A leucine on one helix of the target, 7,8-dihydroneopterin aldolase, lay at the heart of the binding site, in a nonpolar patch edged by polar and charged side chains. The binder was a nanobody, numbered here sequentially along its chain rather than by an antibody scheme. All structures and outcomes were computed predictions about the interface, not measurements.

Target sequence: MESKMDRIFIVDLKVMSLIGVYPEERESPQPLLINVALSCDLHAAGQSDVLEDTIDYHQLERSIVALVEESQVELLEVLAEQIAVLGLADMRVKEVVVRIEKTGALDASRAAAVEVIREQR

Starting nanobody: QVQLVESGGGLVQPRGSLRLSCAASGFKSRIIVSSWYRQAPGKEREMVSTIFAIFNNTNYSDSVKGRFTISRDNAKNTVYLHMNSLKPEDTAVYYCNALDSGLIPWGQGTQVTVSS

Co-folded model of the target and the binder:
């Protein structure tokens, strides 16, 4: 699965979300830590210095925040799929990796986490 | 129940124009991204254009760039695809898709046929 393509990262995005299946989790938001990696060719933007030649990661970050803050899904897997859809909505993205950590979800572990890997079709 | 209804397809001459509409209802939260896809007979469904609610950024496949324009009307909760300079290769069923904080099924699509 090693990619030879360049990548853009959104690193350690912190956002509050209603997430989880237990009643107390449905009543108050909890913090999630989200990491996104986008595989795409950065050569053109590196030559042109023009935003249109790259992925607008600010737009993407804001879209992820809007999605997650309004989310009422219960499973991290569903949220990760939806964030992957956002990452792949720019057709130049060939692959997206979404990792979501639910900190404090486990008694003896720092976090529960899911990671999904999705390719452009 | 979340529903997406495509309309505006039809039979059109080469180099003609059409405007497709995607009306959305029943969403639990605001729509974050909307996309148009198309599927020609015997081919895989392909993404044509995308519009994000944040900053209204748009994205187009190379095959339609410069000819198609995606837009949205927030008041009507509707997304449009303005198709100009149509070619026989644009013949397909066109589907819209939208993402909010829930799971959203596909609509039935609208047929666009460009005569050869």
């Amino acid at each position: 699965m090693e990619s030879k393509m360049d990548r853009i990262f959104i690193v350690d995005l912190k956002v509050m979300s209603l997430i989880g299946v237990y009643p107390e989790e449905r009543e108050s938001p909890q913090p999630l830590l989200i990491n996104v990696a986008l595989s795409c060719d950065l050569h053109a933007a590196g030559q042109s210095d023009v935003l249109e030649d790259t992925i607008d990661y600010h737009q993407l970050e804001r879209s992820i925040v809007a999605l997650v803050e309004e989310s009422q899904v219960e499973l991290l897997e569903v949220l990760a799929e939806q964030i992957a859809v956002l990452g792949l909505a720019d057709m130049r993205v060939k692959e997206v990796v979404v990792r979501i950590e639910k900190t404090g979800a486990l008694d003896a572990s720092r976090a529960a986490a899911v990671e999904v890997i999705r390719e452009q079709r | 129940q979340v529903q997406l209804v495509e309309s505006g397809g039809g039979l059109v001459q080469p180099r003609g124009s059409l405007r497709l509409s995607c009306a959305a209802s029943g969403f639990k939260s605001r729509i974050i991204v909307s996309s148009w896809y198309r599927q020609a007979p015997g081919k895989e469904r392909e993404m044509v254009s995308t519009i994000f609610a944040i900053f209204n950024n748009t994205n187009y496949s190379d095959s339609v760039k410069g000819r198609f324009t995606i837009s949205r009307d927030n008041a009507k909760n509707t997304v449009y695809l303005h198709m100009n300079s149509l070619k026989p290769e644009d013949t397909a069923v066109y589907y819209c898709n939208a993402l909010d904080s829930g799971l959203i099924p596909w609509g039935q699509g609208t047929q666009v046929t460009v005569s050869s």

That leucine, target L86, initially met binder I32 and V33 in CDR1 and L99 in CDR3. CDR2 lay against target Q59 and A89, while framework E44 formed a salt bridge with target R121. Each trial made substitutions in the template, meaning the best design up to that point.

Trial 1 made R30->Y in CDR1, where the arginine had formed a salt bridge with target E70. When this substitution was introduced, predicted binding declined sharply. The variant could not be placed reliably on the target, so its contacts were unknown. Tyrosine carries no positive charge, and losing the pairing with the glutamate was a plausible cause.

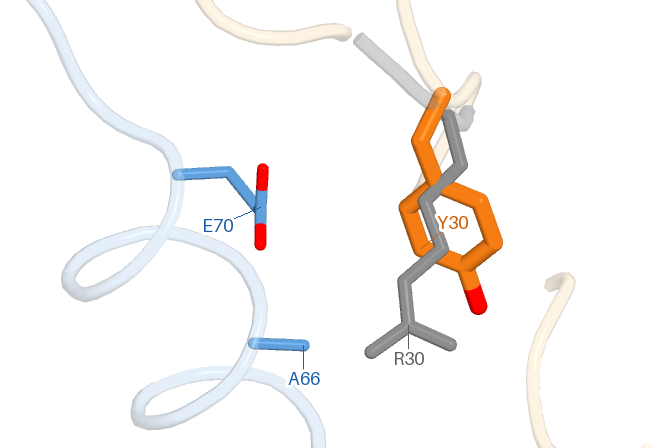
R30->Y beside target A66 and E70, with the old side chain in gray, the new one in orange and target residues in blue. Throughout, dashed lines are the polar contacts of just the one model drawn; the text follows the consensus of the predictions, so the two can differ.

Trial 2 made V33->L in CDR1, where the valine had rested against target L86. Carrying it, the binder was predicted to attach more firmly, and the variant became the template. The leucine kept that contact and also reached target A89, while several CDR2 contacts rearranged. Its extra carbon probably let it cover more of the nonpolar patch.

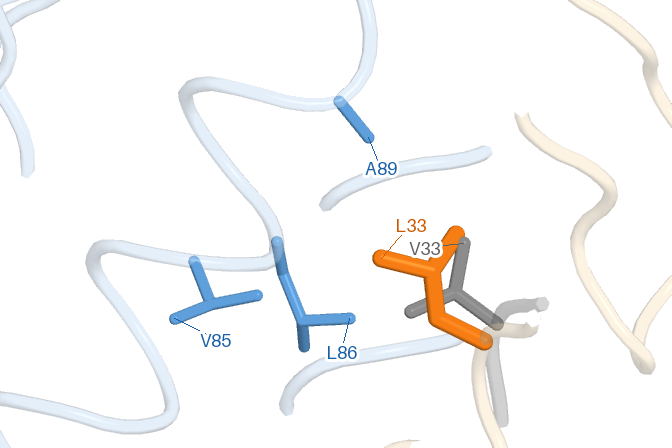
V33->L with target V85, L86 and A89.

Trial 3 combined I54->L/F55->D/N57->Y/G102->S. Binder I54, F55 and N57 had all met target Q59, with I54 also touching R62 and N57 hydrogen bonding to D56; the G102 backbone had bonded to target Q82. Against the template, the variant tied on predicted affinity and was not kept. The aspartate formed a salt bridge with target R62 and the serine preserved the backbone bond, but positions 54 and 57 lost their hydrogen bonds. Gains and losses may have cancelled.

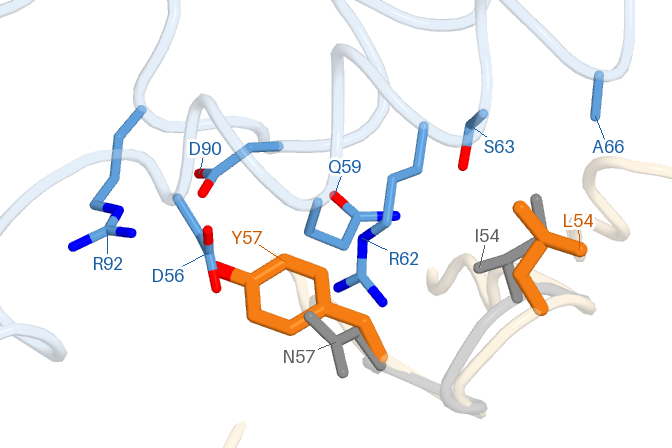
N57->Y and I54->L near target D56, Q59 and R62.

Trial 4 paired F55->D/D100->S. The phenylalanine had leaned on target Q59, and the CDR3 aspartate had only grazed target L67 and Q82. The binder's modelled hold was stronger, and both substitutions entered the template. Binder S100 made a backbone hydrogen bond to target Q82, though D55 sat near the like charge of target D56 and CDR2 lost hydrogen bonds. Better seating of CDR3 may have outweighed those costs, but neither substitution was tested alone.

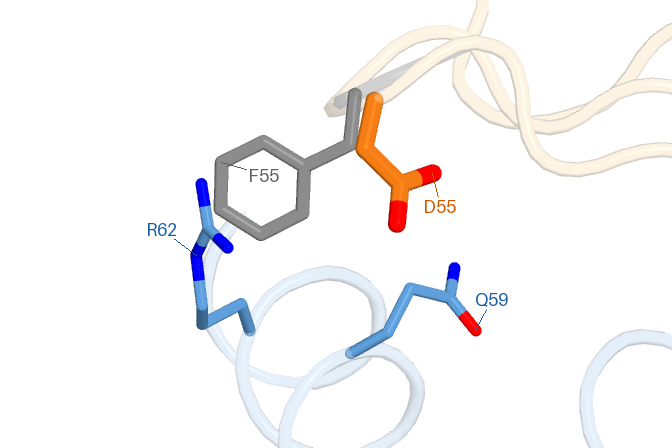
F55->D with target Q59 and R62.

Trial 5 made S29->Y/N59->R. The serine had brushed target E70, and the asparagine had lain against target A89 and D90. With the pair introduced, predicted binding held steady, and the template stayed. The tyrosine reached target Q72, and the arginine formed a salt bridge with target D90 while approaching target R92. Repulsion between the arginines may have offset the new attraction.

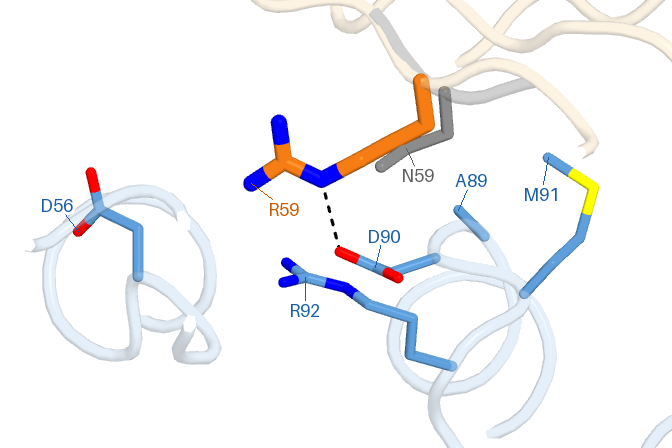
N59->R beside target A89, D90 and R92.

Trial 6 combined A53->M/I54->L/N57->H/S101->A. Binder A53 had made no lasting contact, I54 had touched target R62, N57 had skimmed target D56 and Q59, and S101 had sat loosely near target E70 and S71. With these substitutions, the binder was expected to attach more firmly, and all were carried forward. The histidine settled on target Q59 and the alanine on target E70 and S71, while binder M53 and L54 made little or no contact. Unchanged binder F52 now reached target L60 and L86, suggesting a closer fit that could not be credited to any one substitution.

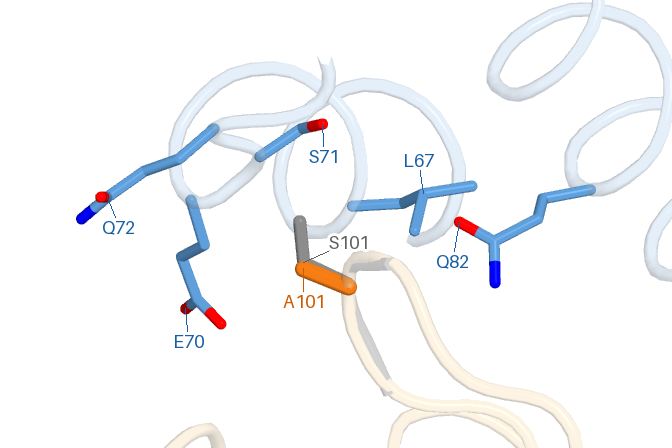
S101->A with target L67, E70, S71 and Q82.

Trial 7 made L33->Y/F52->R/D55->Y/I104->K. Binder L33 and F52 had shared target L86 and A89, D55 had lightly met target Q59 and R62, and I104 had touched target Q82. The variant lost heavily to the template on predicted affinity, and no dependable bound arrangement emerged. Putting a charged arginine into the largely nonpolar seat of F52 was one likely problem, although the other changes could have contributed.

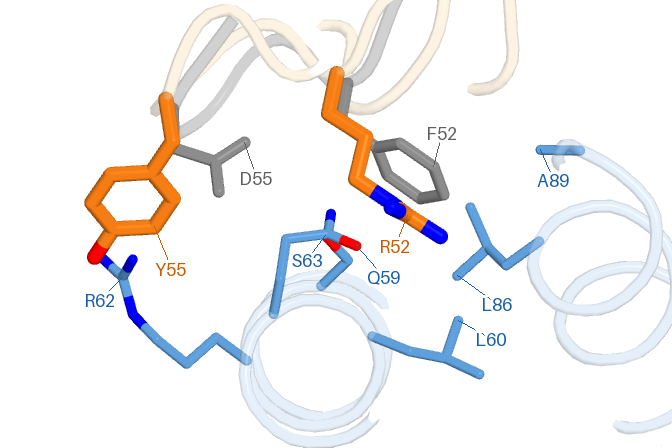
F52->R and D55->Y, laid onto the template's pose, near target Q59, L60, R62 and L86.

Trial 8 paired F52->Y/D55->N. The phenylalanine had spanned target Q59, L60, S63, L86 and A89, and the aspartate had grazed target Q59 and R62. The binder's computed hold was essentially unchanged, so the template stood. The tyrosine gave up target L60 and S63 but hydrogen bonded to the L86 backbone, and the asparagine touched target Q59. The hydroxyl's bond may have compensated for the lost packing.

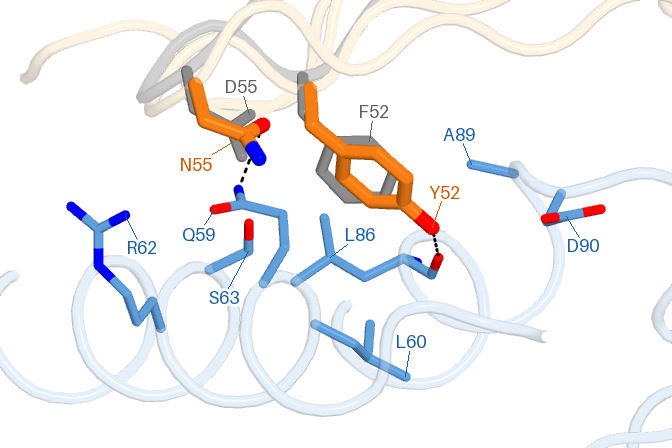
F52->Y and D55->N with target Q59, L60, L86 and A89.

Trial 9 made D55->L/L99->G. The aspartate had been at the fringe of the interface, whereas the CDR3 leucine had nestled among target L67, Q82, V85 and L86. When both went into the template, predicted binding fell steeply. The glycine kept only a faint contact with target V85, and the binder shifted, bringing its L55 onto target S63 and A66. Removing the leucine side chain probably left a nonpolar hollow unfilled, though that change was not isolated.

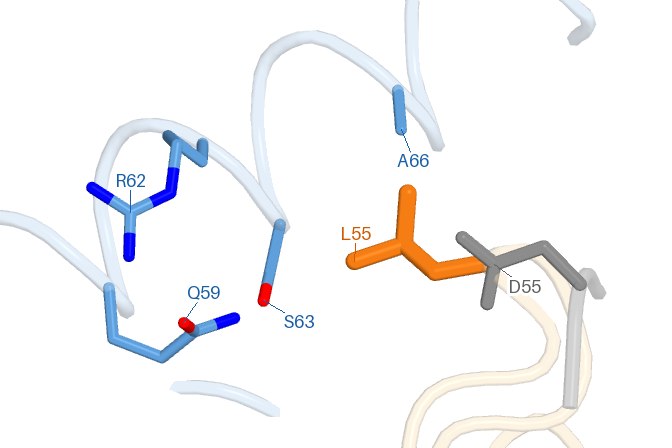
D55->L, with the old binder laid onto the new pose, near target Q59, R62, S63 and A66.

Trial 10 made T50->I in CDR2, where the threonine had touched target A89 and hydrogen bonded to its backbone. Carrying isoleucine, the binder was predicted to attach less firmly. The new side chain made only glancing contact with that alanine, and binder F52 lost target L60. Both amino acids branch at the same carbon, but only threonine has a hydroxyl, so the missing hydrogen bond was the likely cost.

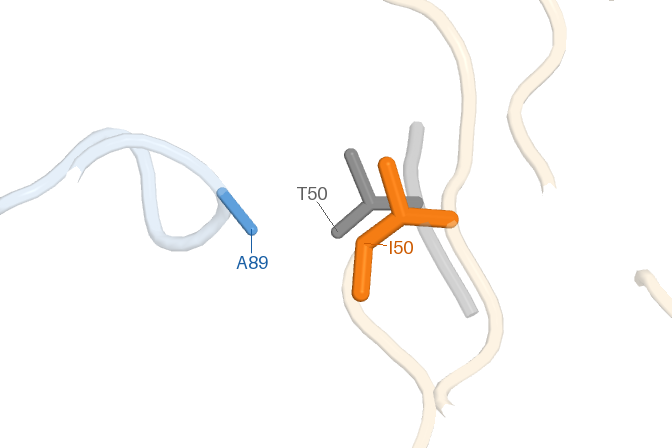
T50->I beside target A89.

Trial 11 combined S29->R/L33->Y/H57->N/A101->P. On the target, the serine had brushed E70, the leucine had covered L86 and A89, the histidine had met Q59, and the alanine had touched E70 and S71. Against the template, the variant lost badly on modelled affinity. Yet the arginine added hydrogen bonds to target E70 and Q72, the other new residues kept or extended the old contacts, and elsewhere only the contact of binder F52 with target L60 disappeared. The contacts did not explain so large a drop; tyrosine's bulk or proline's rigid backbone might have caused strain.

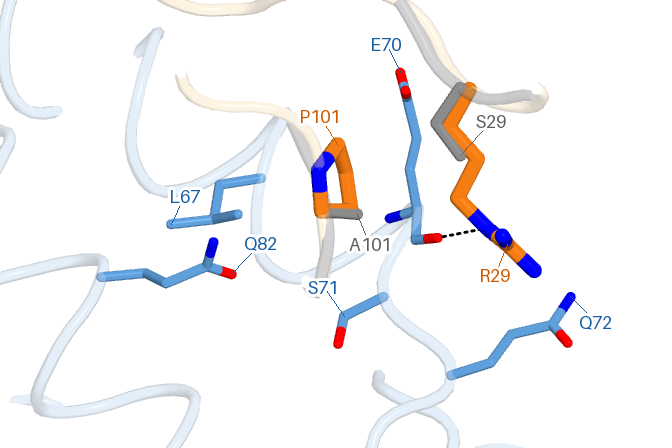
A101->P and S29->R with target L67, E70, S71 and Q72.

Trial 12 made N56->G/H57->V/L103->G/I104->Q. Binder N56 had lacked a steady partner, H57 had touched target Q59, and both the L103 backbone and I104 had engaged target Q82. The binder's predicted hold was about the same, and the template was retained. The valine still met target Q59 and the glutamine moved to target V85, while CDR3 lost backbone bonds to target Q82 and binder R30 gained one to target E70. These positions appeared fairly tolerant, at least in combination.

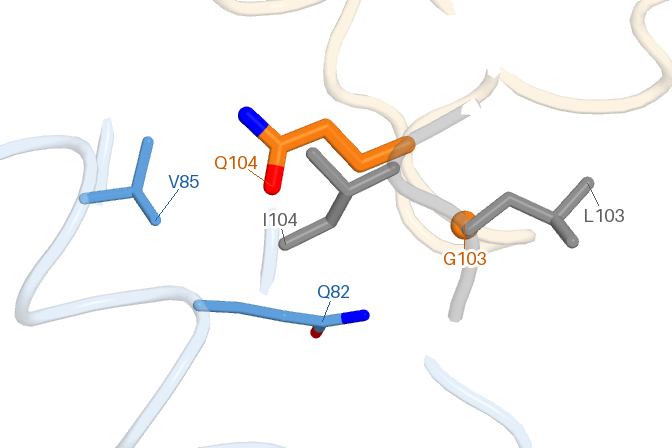
I104->Q and L103->G near target Q82 and V85.

Trial 13 made the reversion A101->S, where the alanine had rested on target E70 and S71. With serine restored, computed binding held steady, and the template kept alanine. The serine only skimmed those residues and their neighbours. Close packing here therefore seemed dispensable, and the alanine alone was unlikely to account for the gain in trial 6.

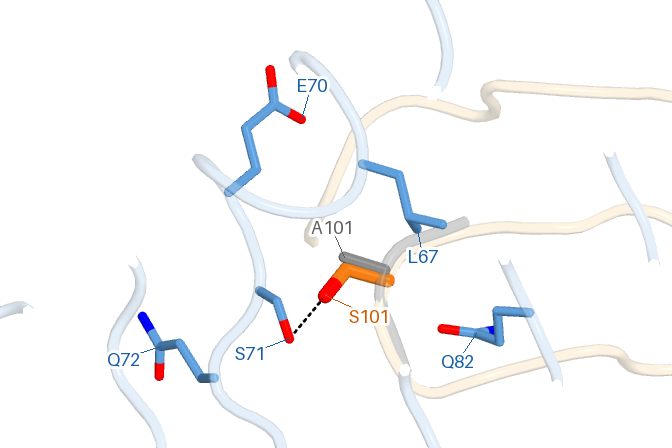
A101->S with target E70, S71 and Q72.

Trial 14 paired T50->I/L99->F. The threonine had bonded to the backbone of target A89, and the leucine had sat among target L67, Q82, V85 and L86. Carrying both, the binder was expected to attach far less firmly. The phenylalanine met the same residues as the leucine, but the threonine's bond was gone and binder F52 lost target L60, S63 and L86. Since T50->I alone had cost less, the larger ring probably added to the damage, perhaps by propping the surfaces apart.

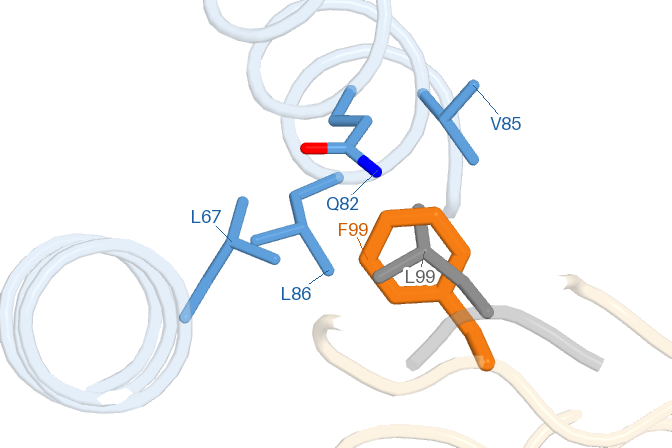
L99->F among target L67, Q82, V85 and L86.

Trial 15 made G102->S in CDR3, where the glycine backbone had hydrogen bonded to target Q82. The variant lost to the template on predicted affinity. The serine had no stable contact, and binder A101 and I104 let go of target S71 and Q82, respectively. Glycine may have allowed a loop shape that serine disfavored. The effect could depend on context, because the same substitution had kept its bond within the tied combination of trial 3.

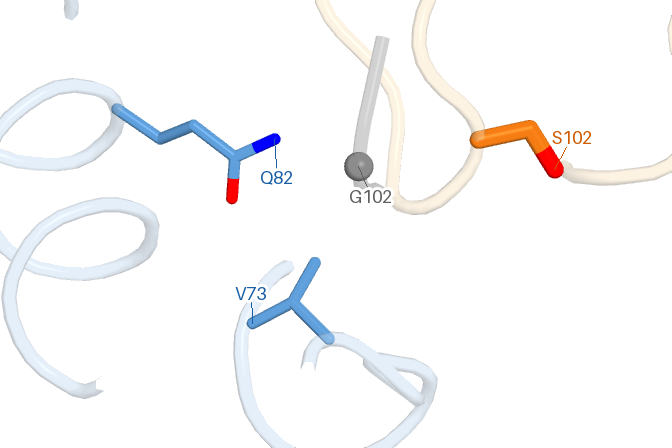
G102->S near target V73 and Q82.

Trial 16 paired L33->G/L99->F. Both leucines had lain against target L86, the first also meeting A89 and the second L67, Q82 and V85. In this variant, the binder's modelled hold was much weaker. The glycine made no lasting contact, the phenylalanine traded target L67 and Q82 for A89, and binder F52 again lost target L60 and L86. Extra bulk at one position apparently could not replace a missing side chain at the other.

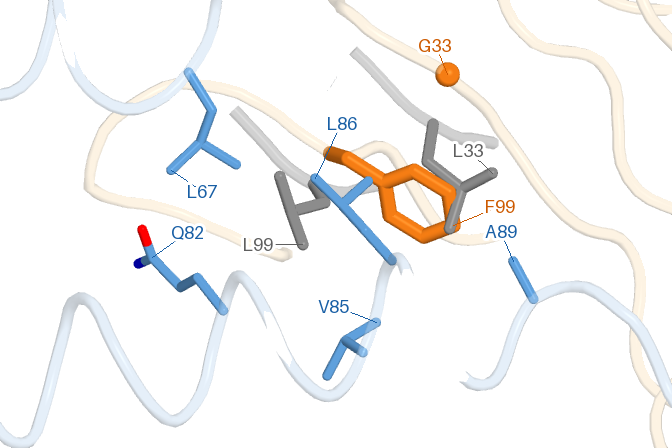
L99->F and L33->G with target L67, V85, L86 and A89.

Trial 17 combined L33->V/F52->Y/H57->R/L103->Y. Binder L33 and F52 had covered target L86 and A89, H57 had met target Q59, and the L103 backbone had bonded to target Q82. When these were introduced, predicted binding declined. The valine fell short of target A89, binder Y52 bonded to the backbones of target L86 and D90, the arginine touched target D56, and binder Y103 lost the backbone bond. Undoing the substitution from trial 2 was a likely contributor.

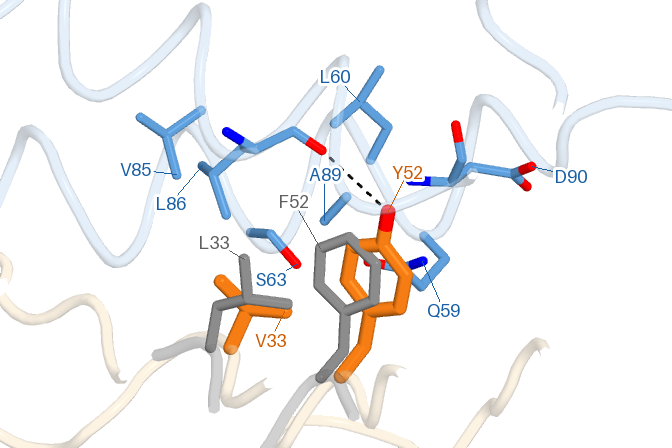
F52->Y and L33->V near target Q59, L86, A89 and D90.

Trial 18 made R30->K/L33->G/T50->N/F52->P. The arginine had paired with target E70, while the other residues had surrounded target A89, the leucine and phenylalanine also reaching target L86. With this set, the binder was predicted to attach much less firmly. The lysine formed no salt bridge, the glycine lost contact, the asparagine did not reproduce the threonine's hydrogen bond, and the proline touched only target Q59. The drop probably reflected several of these losses together.

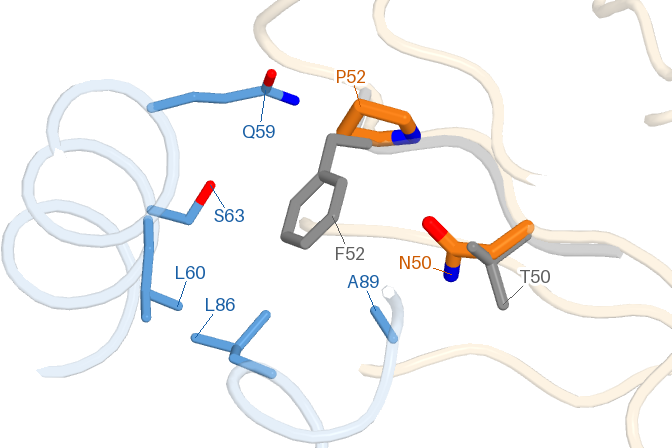
F52->P and T50->N with target Q59, L60, L86 and A89.

Trial 19 paired D55->V/N59->Y. The aspartate had brushed target Q59 and R62, and the asparagine had rested on target A89 and D90. Against the template, the variant lost on computed affinity. The valine met target Q59, while the tyrosine kept target D90 but not A89. CDR3 also loosened at target Q82 and V85, but it had done so in the tie of trial 8, so the contacts gave no clear explanation.

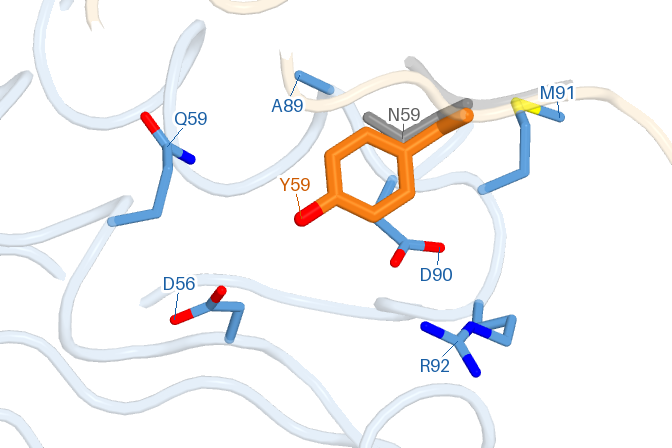
N59->Y beside target A89, D90, M91 and R92.

The best design overall was the template established in trial 6. It carried V33->L/A53->M/I54->L/F55->D/N57->H/D100->S/S101->A and was predicted to bind far better than the starting nanobody.

Final nanobody: QVQLVESGGGLVQPRGSLRLSCAASGFKSRIILSSWYRQAPGKEREMVSTIFMLDNHTNYSDSVKGRFTISRDNAKNTVYLHMNSLKPEDTAVYYCNALSAGLIPWGQGTQVTVSS

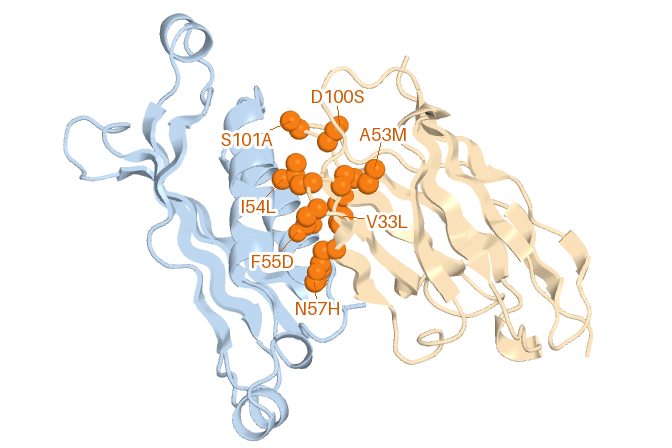
The final complex, with the target in pale blue, the binder in pale orange and side chains that differ from the start as orange spheres.

The predictions favored a binder that covered target L86 and its nonpolar neighbours with side chains of well-matched size: leucine at binder positions 33 and 99, and an aromatic ring at 52, where tyrosine appeared able to stand in for phenylalanine. Around that core they favored binder R30 for its salt bridge to target E70, T50 for its hydrogen bond to the target A89 backbone, and G102 in the loop running past target Q82. Framework E44 and M47 also made contacts but were never varied. Binder positions 55 to 57 and 101 allowed more choice, and new salt bridges at the rim brought no net predicted gain in the combinations tried.

The substitutions most clearly disfavored, because each was tested alone, were R30->Y, T50->I and G102->S. Evidence from combinations also argued against glycine or an aromatic ring at binder positions 33 and 99, and against arginine or proline at 52.